# Side-chain replacements in a nanobody against a Cryobacterium LysM protein

The target is a LysM domain-containing protein from Cryobacterium.

Target sequence: MSATTEPSGFKFEPRAFSATPRQFGKSSKPLRPAAGYSESDLRFVAAQLQHRVANVVREELLDVPMTLEGFVNSLRPPPPGMTYDRLVRIQRGETLMQIADLMNWAQQFSAIRALLADEQSWMPVDRVDPPLEVTLER

Starting nanobody, numbered sequentially rather than by an antibody scheme: EVQLVESGGGLVQTGDSLRLSCAASGSTFSDNYLAWFRQAPGKQRELVARVNSEGSTIYADFAKVRFTISRDTAKQTVYLQMSSLRPEDTAVYYCAVLDIFDQYWGQGTQVTVSS

Co-folded model of the target and the binder:
Amino acid sequence: MSATTEPSGFKFEPRAFSATPRQFGKSSKPLRPAAGYSESDLRFVAAQLQHRVANVVREELLDVPMTLEGFVNSLRPPPPGMTYDRLVRIQRGETLMQIADLMNWAQQFSAIRALLADEQSWMPVDRVDPPLEVTLER
Amino acid sequence: EVQLVESGGGLVQTGDSLRLSCAASGSTFSDNYLAWFRQAPGKQRELVARVNSEGSTIYADFAKVRFTISRDTAKQTVYLQMSSLRPEDTAVYYCAVLDIFDQYWGQGTQVTVSS
Repeated sequence: MSATTEPSGFKFEPRAFSATPRQFGKSSKPLRPAAGYSESDLRFVAAQLQHRVANVVREELLDVPMTLEGFVNSLRPPPPGMTYDRLVRIQRGETLMQIADLMNWAQQFSAIRALLADEQSWMPVDRVDPPLEVTLER
Repeated sequence: EVQLVESGGGLVQTGDSLRLSCAASGSTFSDNYLAWFRQAPGKQRELVARVNSEGSTIYADFAKVRFTISRDTAKQTVYLQMSSLRPEDTAVYYCAVLDIFDQYWGQGTQVTVSS
């Protein structure tokens, strides 16, 4: 990765922050960080949330049962951008979940709402408020 | 691809037990979501029990006490032990290997419970 690709924002592949990228979205167990990343890296924290959401969505769809394509085909009308190919990439951690995607899943499944309410299930244990003397530092 | 062969169905009396078996072939069985569904005449197919790739199980309310799902990864087989059968358990029982991108279903095995 060159210095010119250093992001000014958070654009990344969530699965790249997992030690086991192929298991992204397929386990109730938390991700472990890929080599070189800490649990407190905000990109890993975002990947952790997306992983847990993807797993809950996966299990909810399988319990119906319904394929992801079947879910997309059931939308009438489908929201712009809520396409099968895009949702596949999100489930696999190949691209970031947008907040609108998260809200869609939260409307569909109470398990997603429960997951969001239980921040300890996806927020790192060592995350604390910044020290008071650091506030508004430039 | 995955192919599924179900067995163990039949005609039984109220109170009897049956053990359904589903042998799978093909791709990685241990990484898949395994389930039993049933469909009674005129009703929609409904989940009976499932076991996920981590071994966690869920049962429908009607099955929680009376049915047990289990898997034998070495034999690529999933089982449904049914006990205390009732006439309302009469249905075609389907084995399923599920993924959100593809689903594989057996042909179904008839279970008929007479009073």

Every structure and binding outcome described here is a computational prediction, not a measurement.

## Round 1: Arg50Lys/Glu54Arg

With Arg50Lys/Glu54Arg in place, predicted binding falls sharply. In the nanobody's CDR2, Arg50 forms salt bridges with target Glu59 and Asp63, while Glu54 hydrogen-bonds to target Ser27 and Ser28. Arginine at 54 may be unwelcome beside that lysine-flanked loop, but the variant has no reliable pose to inspect. The starting design remains the reference, meaning the best design so far.

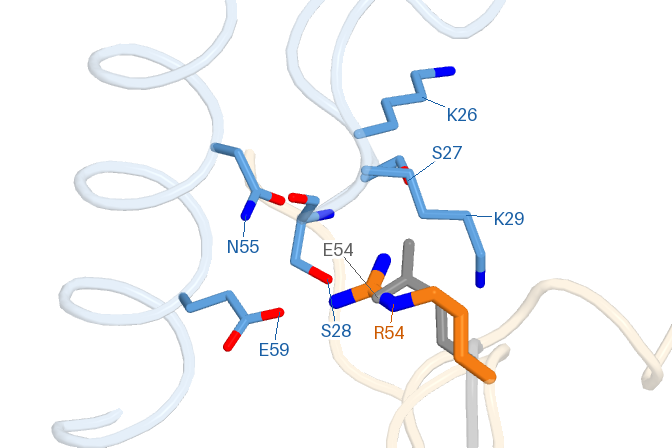
Glu54Arg overlaid on the earlier pose near target Lys26, Ser27, Ser28 and Lys29, with the old side chain gray, the new one orange and target residues blue. These views use one predicted model apiece and draw its polar contacts as dashes; the text counts only contacts that most of the models share.

## Round 2: Ile58Lys/Asp102Pro

Ile58Lys/Asp102Pro, when placed in the reference, seems unfavorable to predicted binding. In CDR2, Lys58 turns a glancing contact with target Asp63 into a salt bridge. CDR3 position 102 has no stable target contact before or after, and framework Phe37 loses its packing against target Pro65. The added salt bridge is not enough, and the pair is dropped.

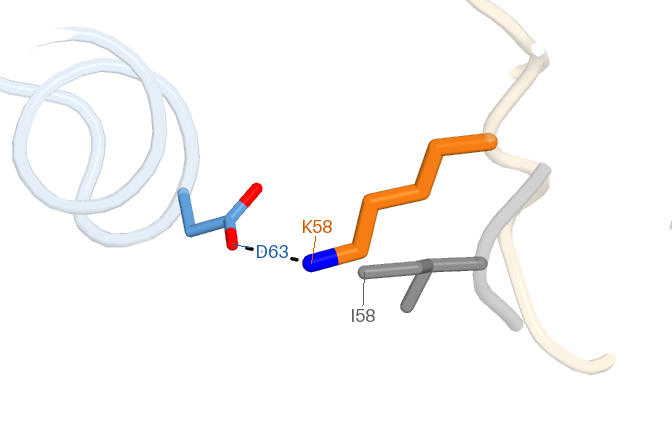
Ile58Lys beside target Asp63.

## Round 3: Asp31Thr/Arg50Tyr

Engineered into the reference, Asp31Thr/Arg50Tyr greatly loosens modelled binding. Asp31 in CDR1 only grazes target Arg58, so the likelier cost is at position 50, where neutral tyrosine cannot form arginine's salt bridges. No dependable pose emerges to check this, and the reference stands.

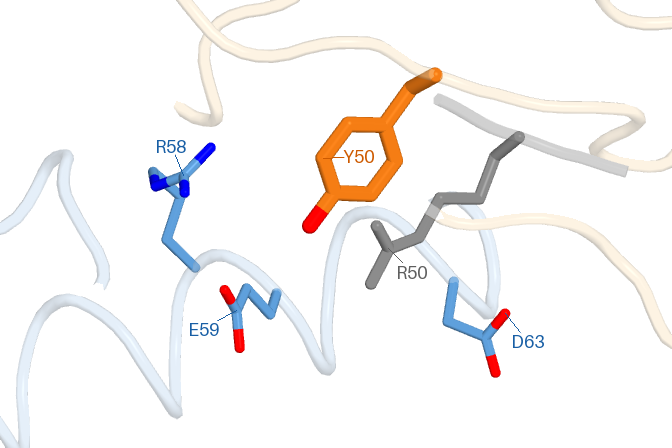
Arg50Tyr with target Arg58, Glu59 and Asp63.

## Round 4: Tyr33Arg/Ile100Arg

With Tyr33Arg/Ile100Arg, computed binding drops steeply. Tyr33 in CDR1 rests on target Leu62 and hydrogen-bonds to target Asp63, while Ile100 in CDR3 lies against target Arg58, Leu61, Leu62 and Gln91. The variant cannot be placed confidently and is discarded. Lost packing and added positive charge near target Arg58 are plausible causes.

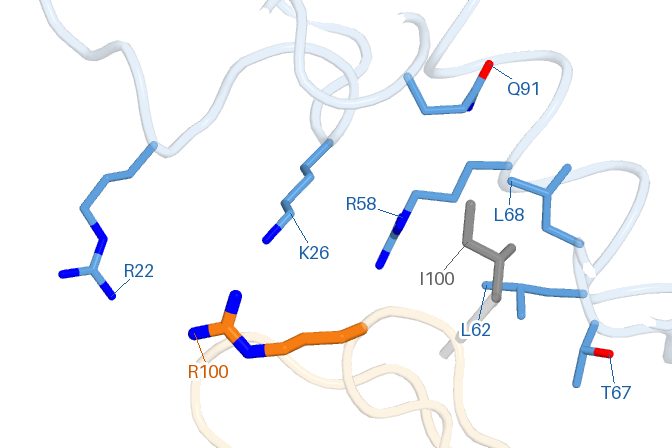
Ile100Arg overlaid on the earlier pose near target Lys26, Arg58, Leu62 and Gln91.

## Round 5: Ile58Lys/Ile100Asp

In the reference, Ile58Lys/Ile100Asp appears strongly favorable to predicted binding. The pose shifts. Position 100 gives up isoleucine's packing and its backbone hydrogen bond to target Leu68, and aspartate instead forms salt bridges with target Lys26 and Arg92. Lys58 again pairs with target Asp63, while framework Phe37 and Leu47 settle against target Leu62 and Asp63, respectively.

Since Lys58 also appears in the losing pair of round 2, matching an acid to this basic patch probably matters, although neither replacement is tested alone. Both enter the reference.

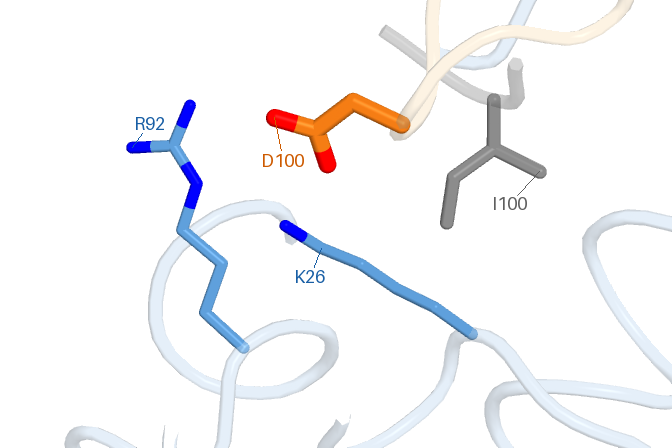
Ile100Asp with target Lys26 and Arg92, the old binder overlaid on the new pose.

## Round 6: Asp31Tyr/Asp100Pro

Introducing Asp31Tyr/Asp100Pro is predicted to loosen binding. Asp31 now hydrogen-bonds to target Gln23, whereas tyrosine finds no lasting partner. Pro100 only brushes target Lys26 and Arg58, and the pose moves. Proline has neither a charge nor a backbone NH, which may explain the lost polar contacts. Neither replacement is kept.

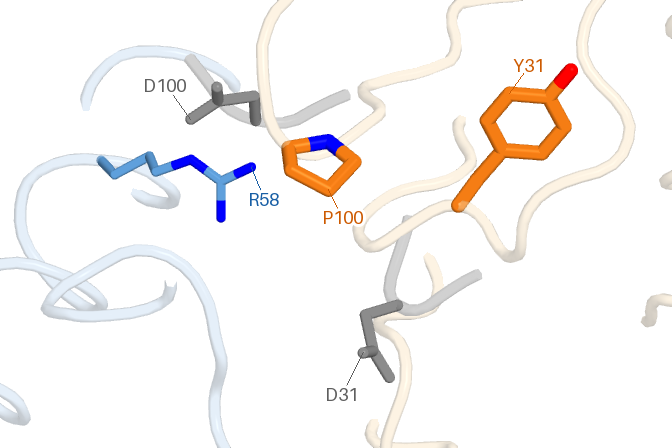
Asp31Tyr/Asp100Pro with target Arg58, the old binder overlaid on the new pose.

## Round 7: Asp100Val/Gln103Ile

With Asp100Val/Gln103Ile in place, modelled binding falls. Val100 still touches target Lys26 but cannot form salt bridges. In CDR3, Ile103 trades glutamine's hydrogen bond to the target Met66 backbone for packing on target Pro65 and Met66, keeping contact with target Leu62 and Thr67. The lost charge may outweigh this broader packing, and the reference is unchanged.

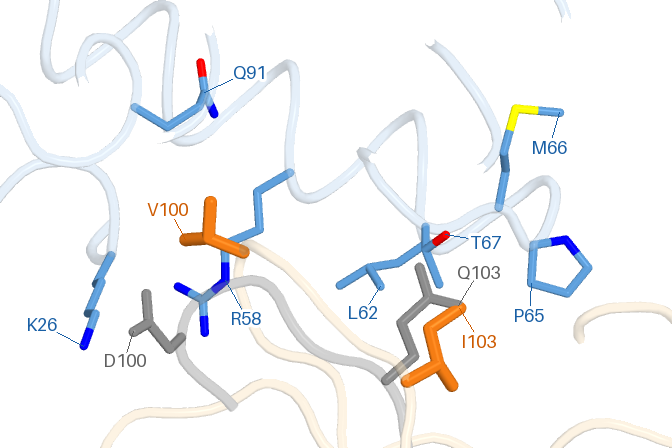
Asp100Val/Gln103Ile with target Lys26, Leu62, Pro65, Met66 and Thr67.

## Round 8: Arg50Lys/Leu98Asn

Arg50Lys/Leu98Asn looks highly unfavorable to computed binding. Lys50 keeps the salt bridge to target Asp63 but loses target Glu59, which arginine's broader guanidinium group also engages. In CDR3, Asn98 still touches target Leu62 but exchanges packing on target Arg58 for a hydrogen bond to its backbone. Either change could be costly, and both are dropped.

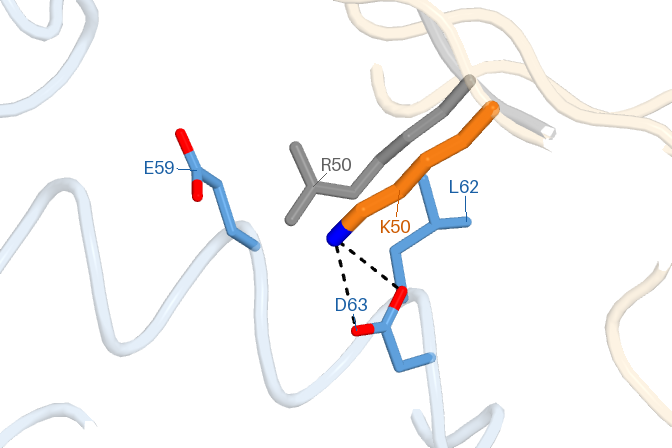
Arg50Lys with target Glu59, Leu62 and Asp63.

## Round 9: Arg50Asn/Leu98Phe

Built into the reference, Arg50Asn/Leu98Phe greatly weakens predicted binding. Short, neutral Asn50 offers only a hydrogen bond to target Asp63, and Phe98 touches target Leu62 but no longer target Arg58. Keeping position 98 hydrophobic does not rescue a variant lacking the salt bridges at 50, so the reference stays.

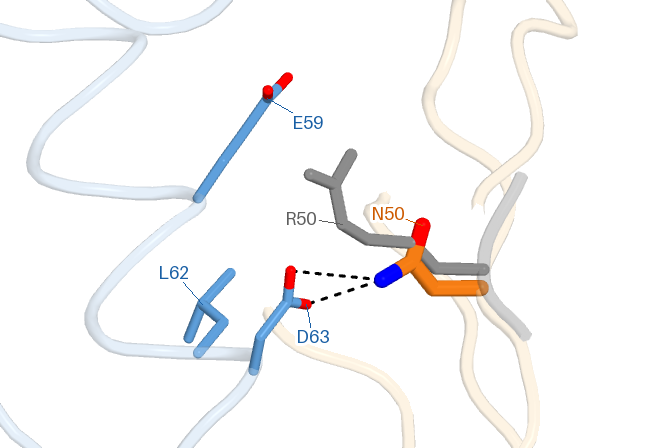
Arg50Asn with target Glu59, Leu62 and Asp63.

## Round 10: Glu54Asn/Gln103Tyr

With Glu54Asn/Gln103Tyr, expected binding falls a long way. Glu54 hydrogen-bonds to target Ser27 and lies against target Lys29, while Asn54 scarcely reaches that loop. Tyr103 rests on target Pro65 and Thr67 but gives up target Leu62 and the hydrogen bond to target Met66. Both sites may contribute to the loss, and the pair is set aside.

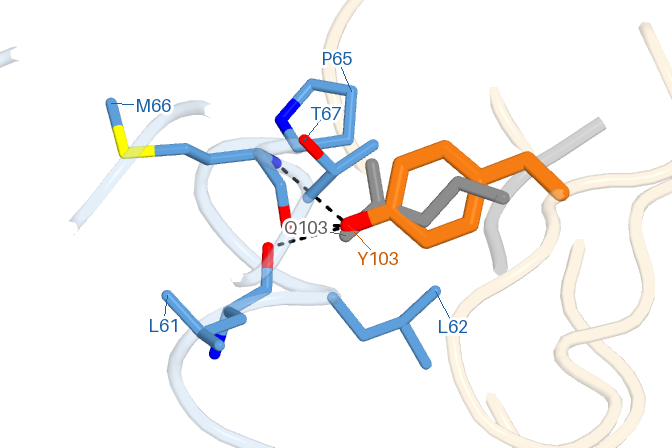
Gln103Tyr with target Leu62, Pro65, Met66 and Thr67.

## Round 11: Arg50Met/Lys58Tyr

Placed in the reference, Arg50Met/Lys58Tyr seems very unfavorable to modelled binding. It removes both positive charges that pair with the acidic patch of target Glu59 and Asp63. Lost charge pairing is the natural inference, though there is no trustworthy pose to confirm it. Neither replacement is retained.

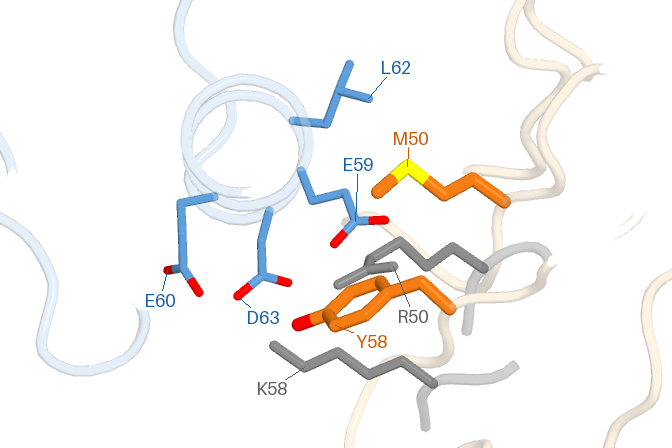
Arg50Met/Lys58Tyr with target Glu59, Glu60, Leu62 and Asp63.

## Round 12: Asp100Ile/Gln103Ser

Engineered into the reference, Asp100Ile/Gln103Ser loosens predicted binding severely. The pose shifts, and Ile100 recovers much of its original packing at the expense of the salt bridges to target Lys26 and Arg92. Ser103, probably too short, keeps none of glutamine's contacts. The pair is rejected, a result consistent with round 5, though serine may share the blame.

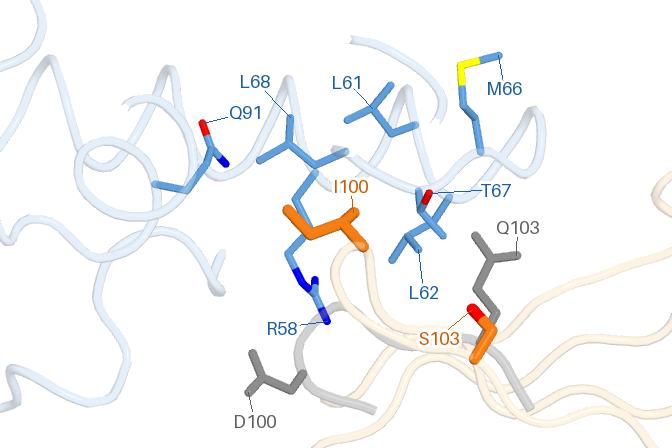
Asp100Ile/Gln103Ser with target Arg58, Leu61, Leu62, Thr67 and Leu68, the old binder overlaid on the new pose.

## Round 13: Leu34Ala/Glu54Asp

With Leu34Ala/Glu54Asp in place, computed binding rises. Asp54 stays against target Lys29 and hydrogen-bonds to target Ser28 instead of Ser27, while the nanobody's Ser53 gains contacts with both serines. The shorter acid may let CDR2 fit this loop more closely. CDR1 position 34 makes no steady target contact in either form, so any effect there is presumably indirect. Both replacements join the reference.

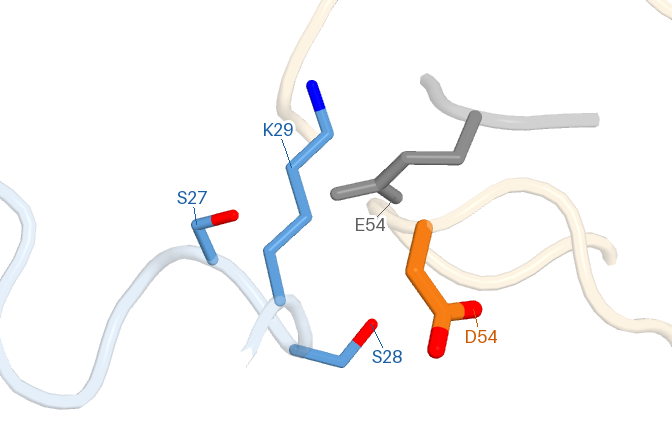
Glu54Asp with target Ser27, Ser28 and Lys29.

## Round 14: Tyr33Ile/Arg50Lys

Tyr33Ile/Arg50Lys seems largely inconsequential for predicted binding. Ile33 still touches target Glu59 but loses tyrosine's hydrogen bonds to target Asn55 and Glu59, and Lys50 again bridges only to target Asp63. Gains elsewhere, including Leu98 against target Leu62, may compensate. The reference stays, but lysine is evidently tolerable at 50 here, which cautions against blaming it alone for rounds 1 and 8.

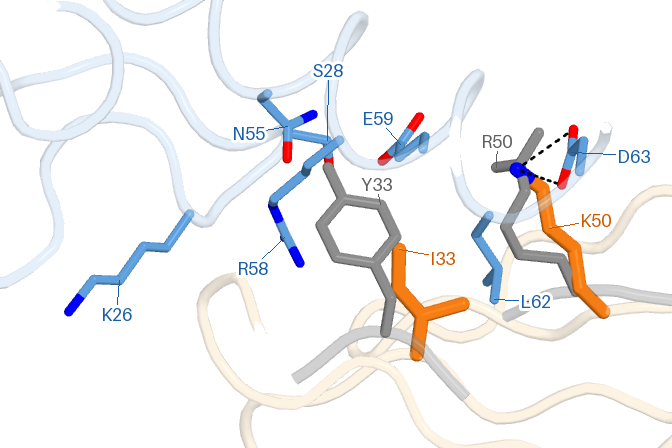
Tyr33Ile/Arg50Lys with target Asn55, Glu59, Leu62 and Asp63.

## Round 15: Asp102Pro/Gln103Ile

Added to the reference, Asp102Pro/Gln103Ile tightens modelled binding. Ile103 keeps the packing on target Leu62 and Thr67 without glutamine's hydrogen bond. Pro102, like the aspartate before it, has no stable target contact, though it may stiffen CDR3. Elsewhere, Asp31 gains a hydrogen bond to target Gln23, and Tyr33 one to the target Gly25 backbone.

The local contacts do not readily explain the gain. Each replacement has appeared in a losing pair, so partners and background seem to matter. Both are carried forward.

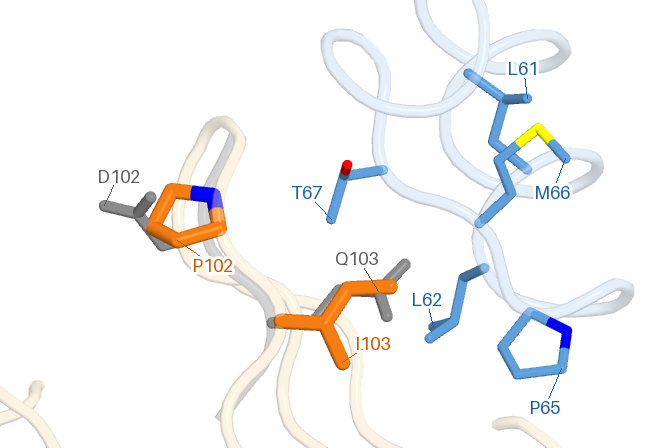
Asp102Pro/Gln103Ile with target Leu62, Pro65, Met66 and Thr67.

## What the predictions favor

The best design carries Leu34Ala/Glu54Asp/Ile58Lys/Ile100Asp/Asp102Pro/Gln103Ile. It has a confidently modelled interface and is predicted to bind far better than the start.

Its sequence: EVQLVESGGGLVQTGDSLRLSCAASGSTFSDNYAAWFRQAPGKQRELVARVNSDGSTKYADFAKVRFTISRDTAKQTVYLQMSSLRPEDTAVYYCAVLDDFPIYWGQGTQVTVSS

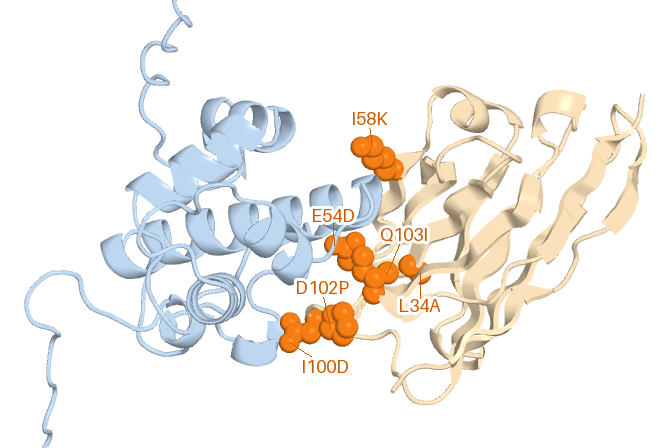
The whole final complex, with the target pale blue, the binder pale orange and side chains that differ from the start as orange spheres.

The predictions chiefly favor matching two oppositely charged patches. Positive side chains at binder positions 50 and 58 meet the acidic one: Arg50 spans target Glu59 and Asp63, and Lys58 joins it at the latter. Binder Asp100 meets the basic patch of target Lys26, Arg58 and Arg92. A short acid at binder position 54 suits the target's Ser27 to Lys29 loop.

Around these charges, the models favor nonpolar packing. Binder Phe37, Leu98 and Ile103 gather on target Leu62, binder Phe101 covers target Leu68 and Val88, and binder Tyr33 combines packing with hydrogen bonds.

Because replacements come in pairs, single-position rules remain inferences. Still, the predictions argue against neutral residues at binder positions 50 and 100, arginine at 33, 54 or 100, and replacements at 54, 98 or 103 that surrender the loop contacts or nonpolar packing.